Designing a minibinder against quinol monooxygenase YgiN from Prevotellaceae

Target sequence: MRRIVILFALVFSITAVAQENETMIVRLAEIEVYPQHLKEYLEFANEVDRLSVEQEPGVICLYPMQSAEDSTKIRILEIYASEKAYQQHLKTDHFQKYKQGTLHMVKDLKLPTMKPLDPETMKLIFKKQR

Starting minibinder: DEEEFEKMLDLIEKLKEKYKKKGESQIPIGVKFILEMSEEELRKNYKSKEELERAIKVAEQGH

Modelled complex:
């Protein structure tokens, strides 16, 4: 009885991951922040990125980075399992808190879609994290 | 100042008109937040028409 339940849960999880991988969304978000808001913006961004990766299986990566040459320039490597996962992310309380709290802090936003050149490298990177 | 605030209110009215006939799912979340701001919140968050214009542009790119 218990082994059958575990097997069904495993099969469901594998199927969901495979479907989401076929429609992955990859972006390099380009954000410029007003200097007077930078400290507070980073607090919002770190919170939303952490909560999203922790709570949303469809948020594969939200990795915020700051330019070493210009601290107001933020880049976020964003990876969502699917368009559906992305849309669910936008509806979460933690994303809406981030958006509402930071809208006046952001001077410019661009969301270029990117094509991963070698997906196998990302798997190798994640193995090193473990 | 008060002249800039009047210009910001004009921008809000134009933004309301732009989205008046759109379904709720067609209105970006950031636009909804801008349209829901009180005048007190608007004054707190923006110092000029130009800052509000940038926020609207950012909100419209926000999906």
């Amino acid at each position: 009885m218990r082994r059958i339940v575990i097997l069904f849960a495993l099969v469901f999880s594998i199927t969901a991951v495979a479907q989401e991988n076929e429609t992955m969304i990859v972006r390099l978000a380009e954000i410029e922040v007003y200097p007077q808001h930078l400290k507070e913006y980073l607090e919002f961004a770190n919170e939303v990125d952490r909560l999203s990766v922790e709570q949303e299986p469809g948020v594969i990566c939200l990795y915020p980075m700051q330019s070493a040459e210009d601290s107001t320039k933020i880049r976020i490597l964003e990876i969502y399992a699917s368009e559906k996962a992305y849309q669910q992310h936008l509806k979460t309380d933690h994303f809406q808190k981030y958006k509402q709290g930071t809208l006046h802090m952001v001077k410019d936003l661009k969301l270029p879609t990117m094509k991963p050149l070698d997906p196998e490298t990302m798997k190798l990177i994640f193995k090193k994290q473990r | 100042d008060e002249e800039e605030f009047e210009k910001m209110l004009d921008l809000i009215e134009k933004l309301k008109e732009k989205y008046k006939k759109k379904g709720e799912s067609q209105i970006p979340i950031g636009v909804k937040f801008i349209l829901e701001m009180s005048e007190e919140e608007l004054r707190k968050n923006y110092k000029s028409k130009e800052e509000l214009e940038r926020a609207i542009k950012v909100a419209e790119q926000g999906h």

Every structure and binding outcome described here is a computed prediction, with no measurement behind it.

1. I29F+Y46Q+G62I is expected to be a much weaker binder than the starting design, which stays the incumbent. In that design, I29 in helix 2 rests against the target's Q96, loop residue Y46 meets its H104, and G62, near the C-terminus, grazes its Y86, K99 and L109. The variant cannot be placed reliably on the target, so there are no new contacts to show which swap is responsible.

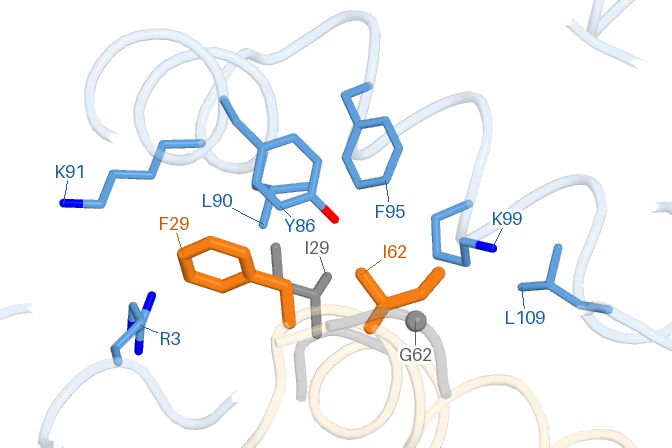
G62I and I29F near the target's Y86, L90, F95, K99 and L109, with old side chains in gray, new ones in orange and target residues in blue. Only one of the repeated predictions is pictured each time, with dashes for its possible hydrogen bonds; a bond that most other predictions lack is treated as absent in the text.

2. F33H is expected to give a stronger binder and becomes the incumbent. The phenylalanine in helix 2 lies against the target's K99 and Q100. Histidine gives up K99 but keeps Q100 and adds a hydrogen bond to its backbone. A ring that can also donate a hydrogen bond probably suits this polar stretch of target helix better than a purely hydrophobic one.

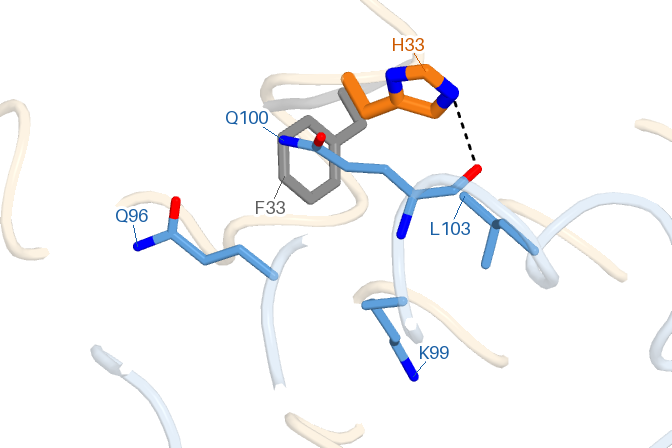
F33H beside the target's Q96, K99, Q100 and L103.

3. With Y46V+Q61L+G62I, we expect a much weaker binder and keep the incumbent. Its Q61, in the C-terminal loop, touches the target's L109 and hydrogen-bonds to that residue's backbone, a bond a leucine side chain cannot make. No trustworthy complex emerges. As in variant 1, the binder loses Y46 and gains I62, which makes both swaps suspect without isolating either.

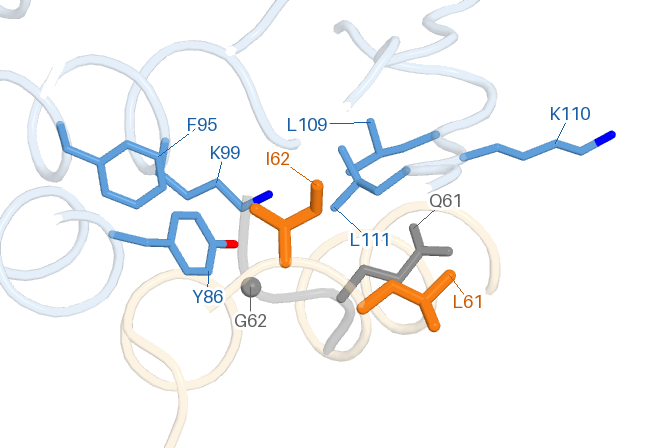
G62I and Q61L, overlaid on the earlier design's pose, near the target's Y86, K99, L109 and L111.

4. I29H+N45Y+G62S is expected to be a weaker binder and is dropped. H29 keeps the contact with the target's Q96 and reaches its L90, hydrogen-bonding to the backbone there. Y45, in helix 3, meets the target's H104 as asparagine did, and S62 hydrogen-bonds to its K99. Meanwhile the binder's H63 loses the target's L111. The new polar contacts may not repay that loss and the cost of shedding water.

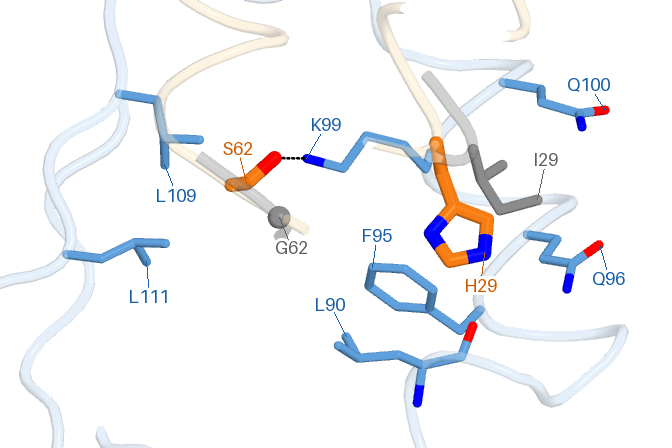
I29H and G62S among the target's L90, Q96, K99 and L111.

5. A much weaker binder is expected from G30E+I34V+E51L, so the incumbent stands. Its helix 2 presents G30 close to the target's K99 and L103, and I34 against L103, while E51 in helix 4 only brushes the target's Y34. The variant has no dependable binding mode. Glutamate may be hard to fit where glycine sat, but the other swaps could also contribute.

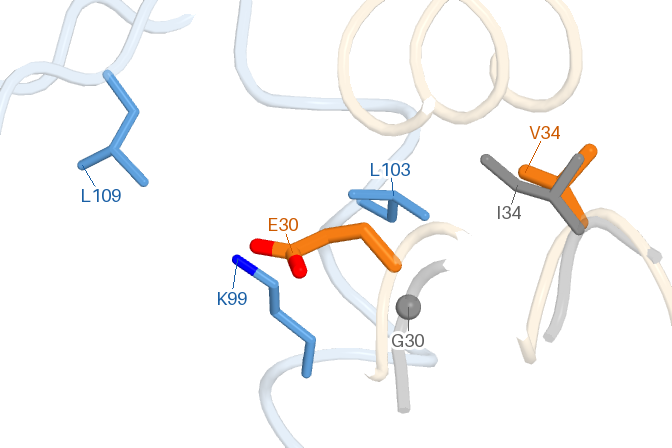
G30E and I34V, overlaid on the earlier design's pose, with the target's K99, L103 and L109.

6. G30V alone is expected to make a much weaker binder and is set aside. Valine makes fuller contact with the target's K99 and L103 than glycine does, and the binder's A55 now meets L103 too. However, H33 loses its bond to the target's Q100 backbone, and V58 comes away from the target's V106 and D108. I infer that a side chain here wedges the helices apart, which would also fit G30E.

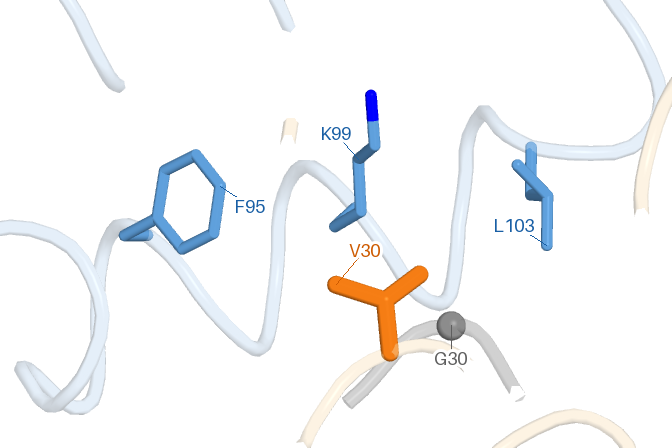
G30V next to the target's F95, K99 and L103.

7. For Y46M+E51R+V58L the expectation is a weaker binder, and the incumbent stays. M46 still meets the target's H104, and R51 leans on its Y34 more than glutamate did. In helix 4, L58 retains the target's V106, D108 and L109, loses L103, and bonds through its own backbone to K99. These modest changes do not clearly explain the decline.

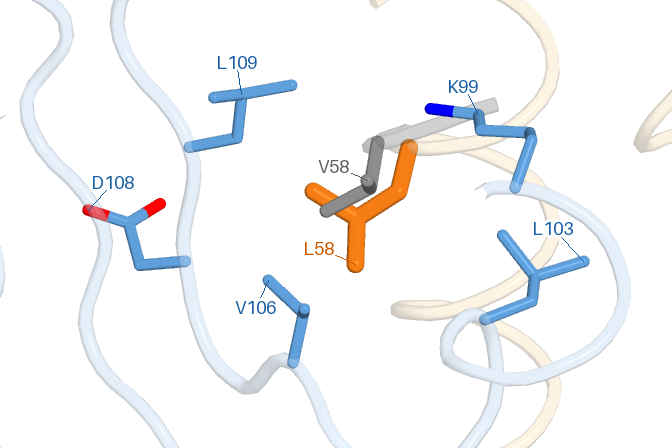
V58L with the target's K99, L103, V106, D108 and L109.

8. E24L+H33F+N45R is expected to bind about as well as the incumbent and does not replace it. Loop position 24 has no lasting contact with the target in either form. The restored F33 spans the target's Q96, K99 and Q100 but cannot bond to the Q100 backbone. R45 now makes a bond to that backbone while still touching the target's H104, so the arginine may be compensating for the missing histidine.

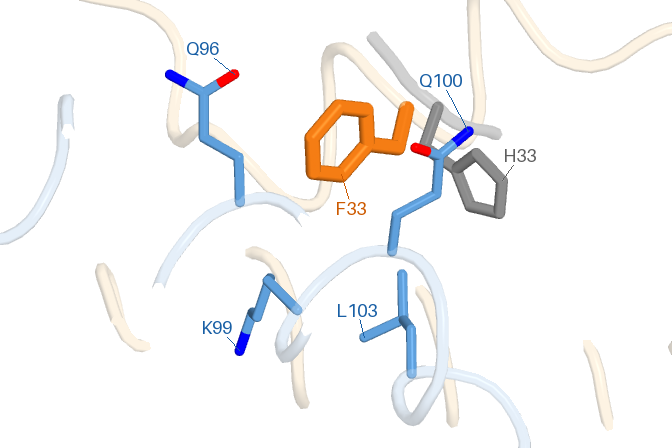
H33F alongside the target's Q96, K99, Q100 and L103.

9. I29V leaves the expected binding strength essentially unchanged, and the incumbent is retained. Valine keeps isoleucine's contact with the target's Q96 and adds one with its K99. Both side chains are hydrophobic and branched at the beta carbon, and isoleucine's extra methyl group seems dispensable here.

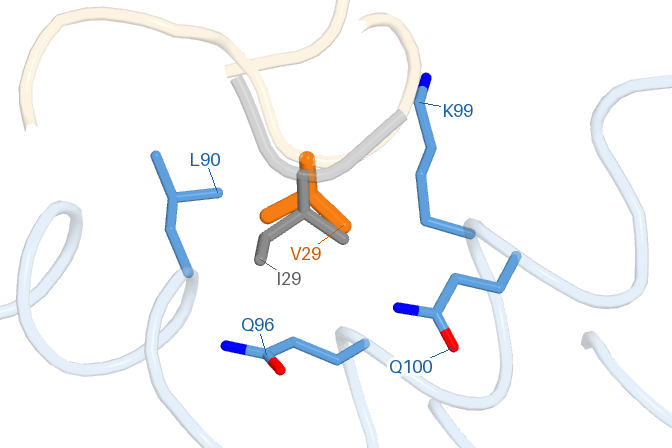
I29V near the target's L90, Q96, K99 and Q100.

10. I29V+I34L+N45L is expected to be a stronger binder, and all three swaps carry forward. V29 now touches the target's F95 as well as Q96 and K99. L34 takes over the contact with the target's L103, and L45 the one with its H104, while the binder's R54 slips off the target's K107. Since I29V was neutral alone, the gain probably involves one or both leucines, perhaps through a better hydrophobic fit, though the largely unchanged partners leave this uncertain.

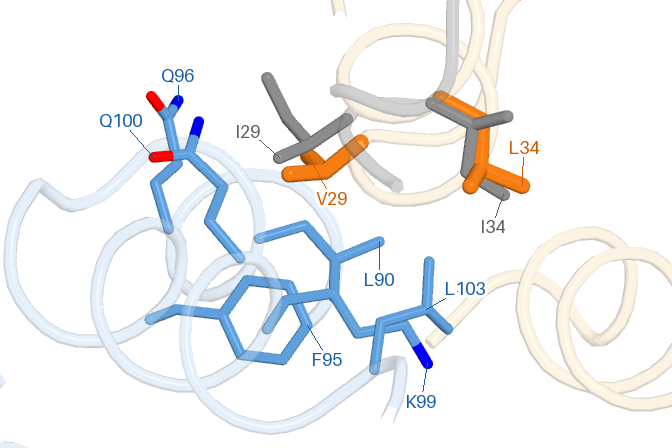
I29V and I34L facing the target's F95, Q96, K99 and L103.

11. From L35I+A55N+G62P we expect a stronger binder, and it becomes the incumbent. Position 35 in helix 2 makes no regular target contact before or after. In helix 4, where A55 only grazed the target's L103, N55 sits against it and hydrogen-bonds to the backbones of L103 and V106. P62 keeps glycine's backbone bond to the target's Y86 and adds contact with L111. The binder's H63 gains the target's L90 and F95, and R54 regains K107, although V58 leaves L103 and Q61 loses its bond to the L109 backbone. An amide that satisfies exposed backbone and a proline that stiffens the tail are both plausible causes, but neither is tested alone.

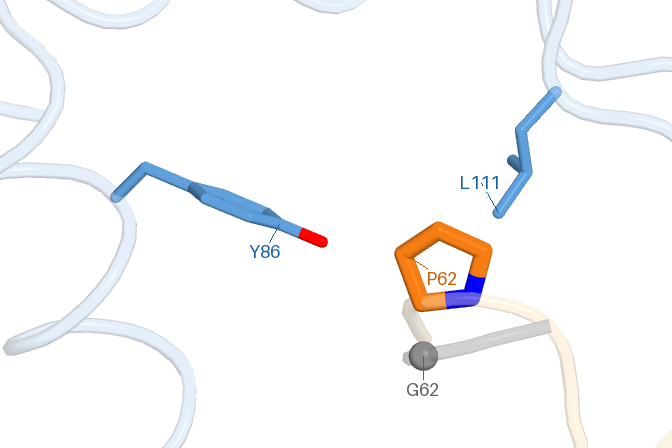
G62P with the target's Y86 and L111.

12. Y46K+R54N+A59P is expected to be a much weaker binder and goes no further. In the incumbent, Y46 meets the target's H104, R54 its K107 and A59 its L103. The variant's position on the target is unresolved. Proline could distort helix 4 at position 59, and lysine and asparagine lack the ring and the reach of the residues they replace, but these effects cannot be separated.

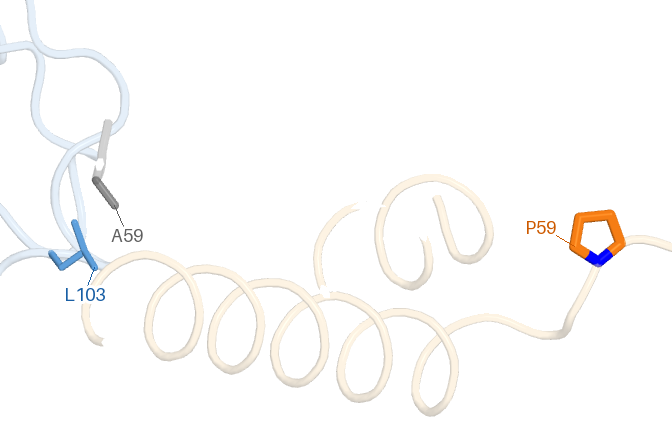
A59P, overlaid on the earlier design's pose, beside the target's L103.

13. The single swap P62F is expected to yield a much weaker binder, so proline stays. Phenylalanine preserves the backbone bond to the target's Y86 but loses the contact with its L111. Farther away, the binder's H33 loses its bond to the target's Q100 backbone. This suggests that the position needs a compact residue with the right backbone shape, and that a bulky ring disturbs how the whole binder sits.

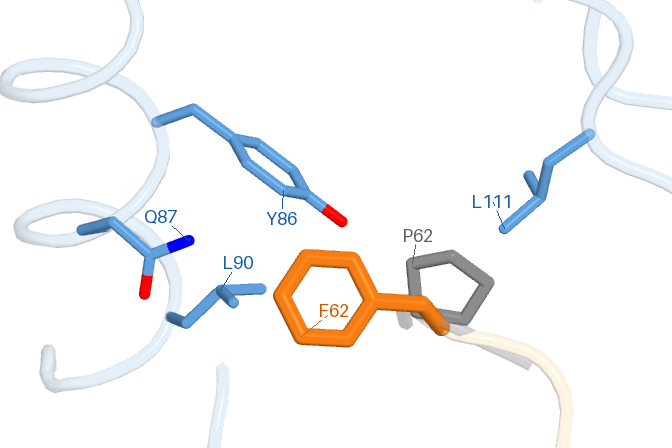
P62F among the target's Y86, Q87, L90 and L111.

14. With L34Y+V58W+H63V, a much weaker binder is expected, and the incumbent holds. Its terminal H63 hydrogen-bonds to the target's E78 and Y86, nestles among Y86, L90, F95 and L111, and bonds through its backbone to K99. Valine cannot supply those side-chain bonds. The other swaps put large rings where L34 meets the target's L103 and where V58 meets its V106, D108 and L109. No convincing arrangement is predicted, and any of the three could be responsible.

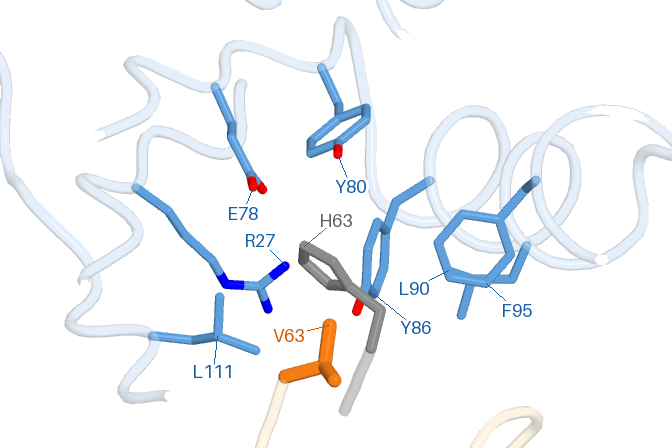
H63V, overlaid on the earlier design's pose, with the target's E78, Y86, L90, F95 and L111.

15. A59E on its own is expected to be a much weaker binder and is discarded. Alanine's methyl group lies against the target's L103, and with glutamate there the complex can no longer be modelled with confidence. The likely problem is a longer, charged side chain forced against a hydrophobic surface with little room to spare.

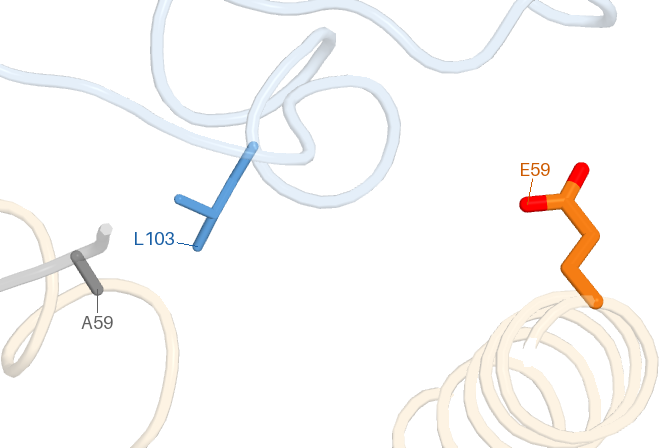
A59E, overlaid on the earlier design's pose, next to the target's L103.

16. We expect L34I+N55A+H63Q to be a much weaker binder, and the incumbent is unchanged. I34 still meets the target's L103, and V58 regains it, but A55 only skims L103 and loses asparagine's bonds to the target backbone. Q63 keeps the target's L90 and F95 and bonds to Y86 through its backbone, yet lacks histidine's side-chain bonds to E78 and Y86 and its contacts with K99 and L111. The binder's P62 also lets go of Y86 and L111. Weakening both polar anchors at once probably explains the result, though their shares are unknown.

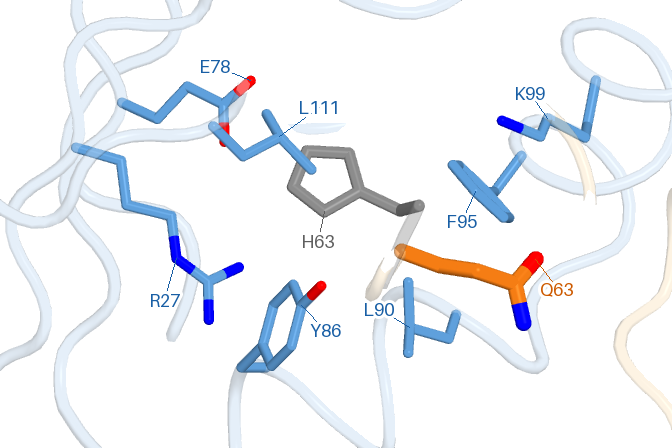
H63Q surrounded by the target's E78, Y86, L90, F95, K99 and L111.

17. L34N+L45K+P62S is expected to make a much weaker binder and is not kept. The incumbent's L34, L45 and P62 offer nonpolar surfaces to the target's L103, H104 and L111, respectively. All three become polar, and the variant finds no well-defined seat. Lost hydrophobic contact and a looser tail are reasonable guesses at the cause.

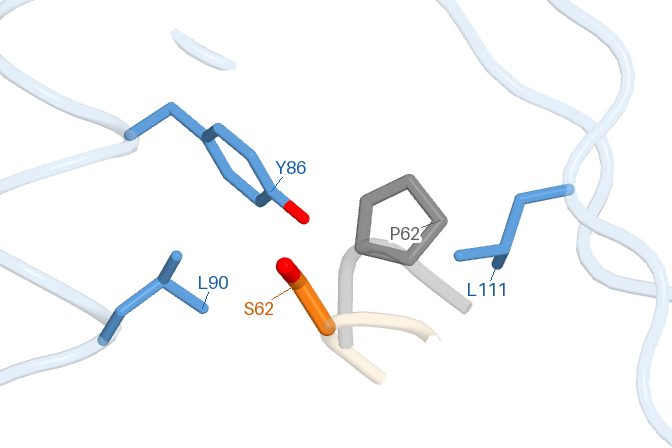
P62S near the target's Y86, L90 and L111.

18. V58Y is expected to be a much weaker binder, so valine stays. Tyrosine keeps the target's V106 and L109, drops D108, reaches K99 and L103, and forms hydrogen bonds to T102 and, through its backbone, to K99. The binder's V29, H33 and Q61 pick up contacts too. But H33 loses its bond to the target's Q100 backbone, R54 leaves K107, and A59 leaves L103. The large ring appears to shift the binder out of its better fit, consistent with the losing variants that carry leucine or tryptophan here.

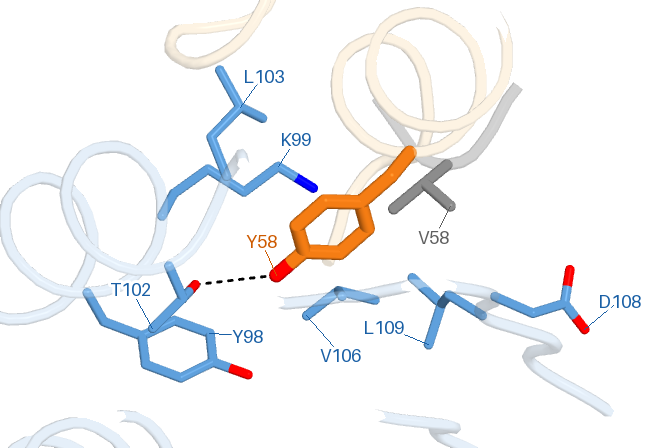
V58Y among the target's K99, T102, L103, V106, D108 and L109.

The best design is variant 11, which carries I29V+F33H+I34L+L35I+N45L+A55N+G62P. It is expected to be a much stronger binder than the starting design, and its interface is predicted with confidence.

Final minibinder: DEEEFEKMLDLIEKLKEKYKKKGESQIPVGVKHLIEMSEEELRKLYKSKEELERNIKVAEQPH

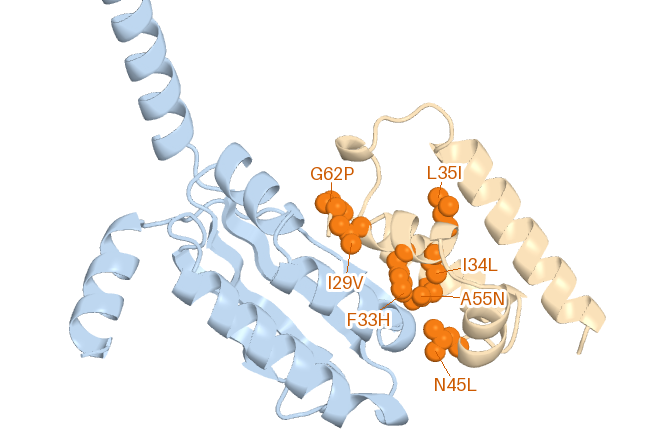
The whole final complex, with the target in pale blue, the binder in pale orange and the side chains that differ from the start as orange spheres.

The predictions favor a binder that fits closely around the target's L103 and the helix leading up to it. That means glycine at binder position 30, alanine at 59, and medium-sized aliphatic residues at 29 and 34. Valine at 58 covers the target's V106, D108 and L109, flanked by R54 against its K107 and Q61 against L109. L45 and Y46 cover the target's H104. Every variant that replaces Y46 is predicted to bind less well, though it is never changed alone.

The favored polar residues have specific partners. The binder's H33 bonds to the target's Q100 backbone, and N55 to the backbone at L103 and V106. At the tail, a compact P62 meets the target's Y86 and L111, while H63 combines a ring for the hydrophobic pocket at Y86, L90, F95 and L111 with hydrogen bonds to E78 and Y86. The evidence for N55 and H63 comes only from combined swaps.

Single swaps argue most clearly against valine at binder position 30, glutamate at 59, and large aromatic rings at 58 or 62. Extra contacts are no guarantee of better predicted binding here, especially when making them costs the hydrogen bond to the target's Q100 backbone.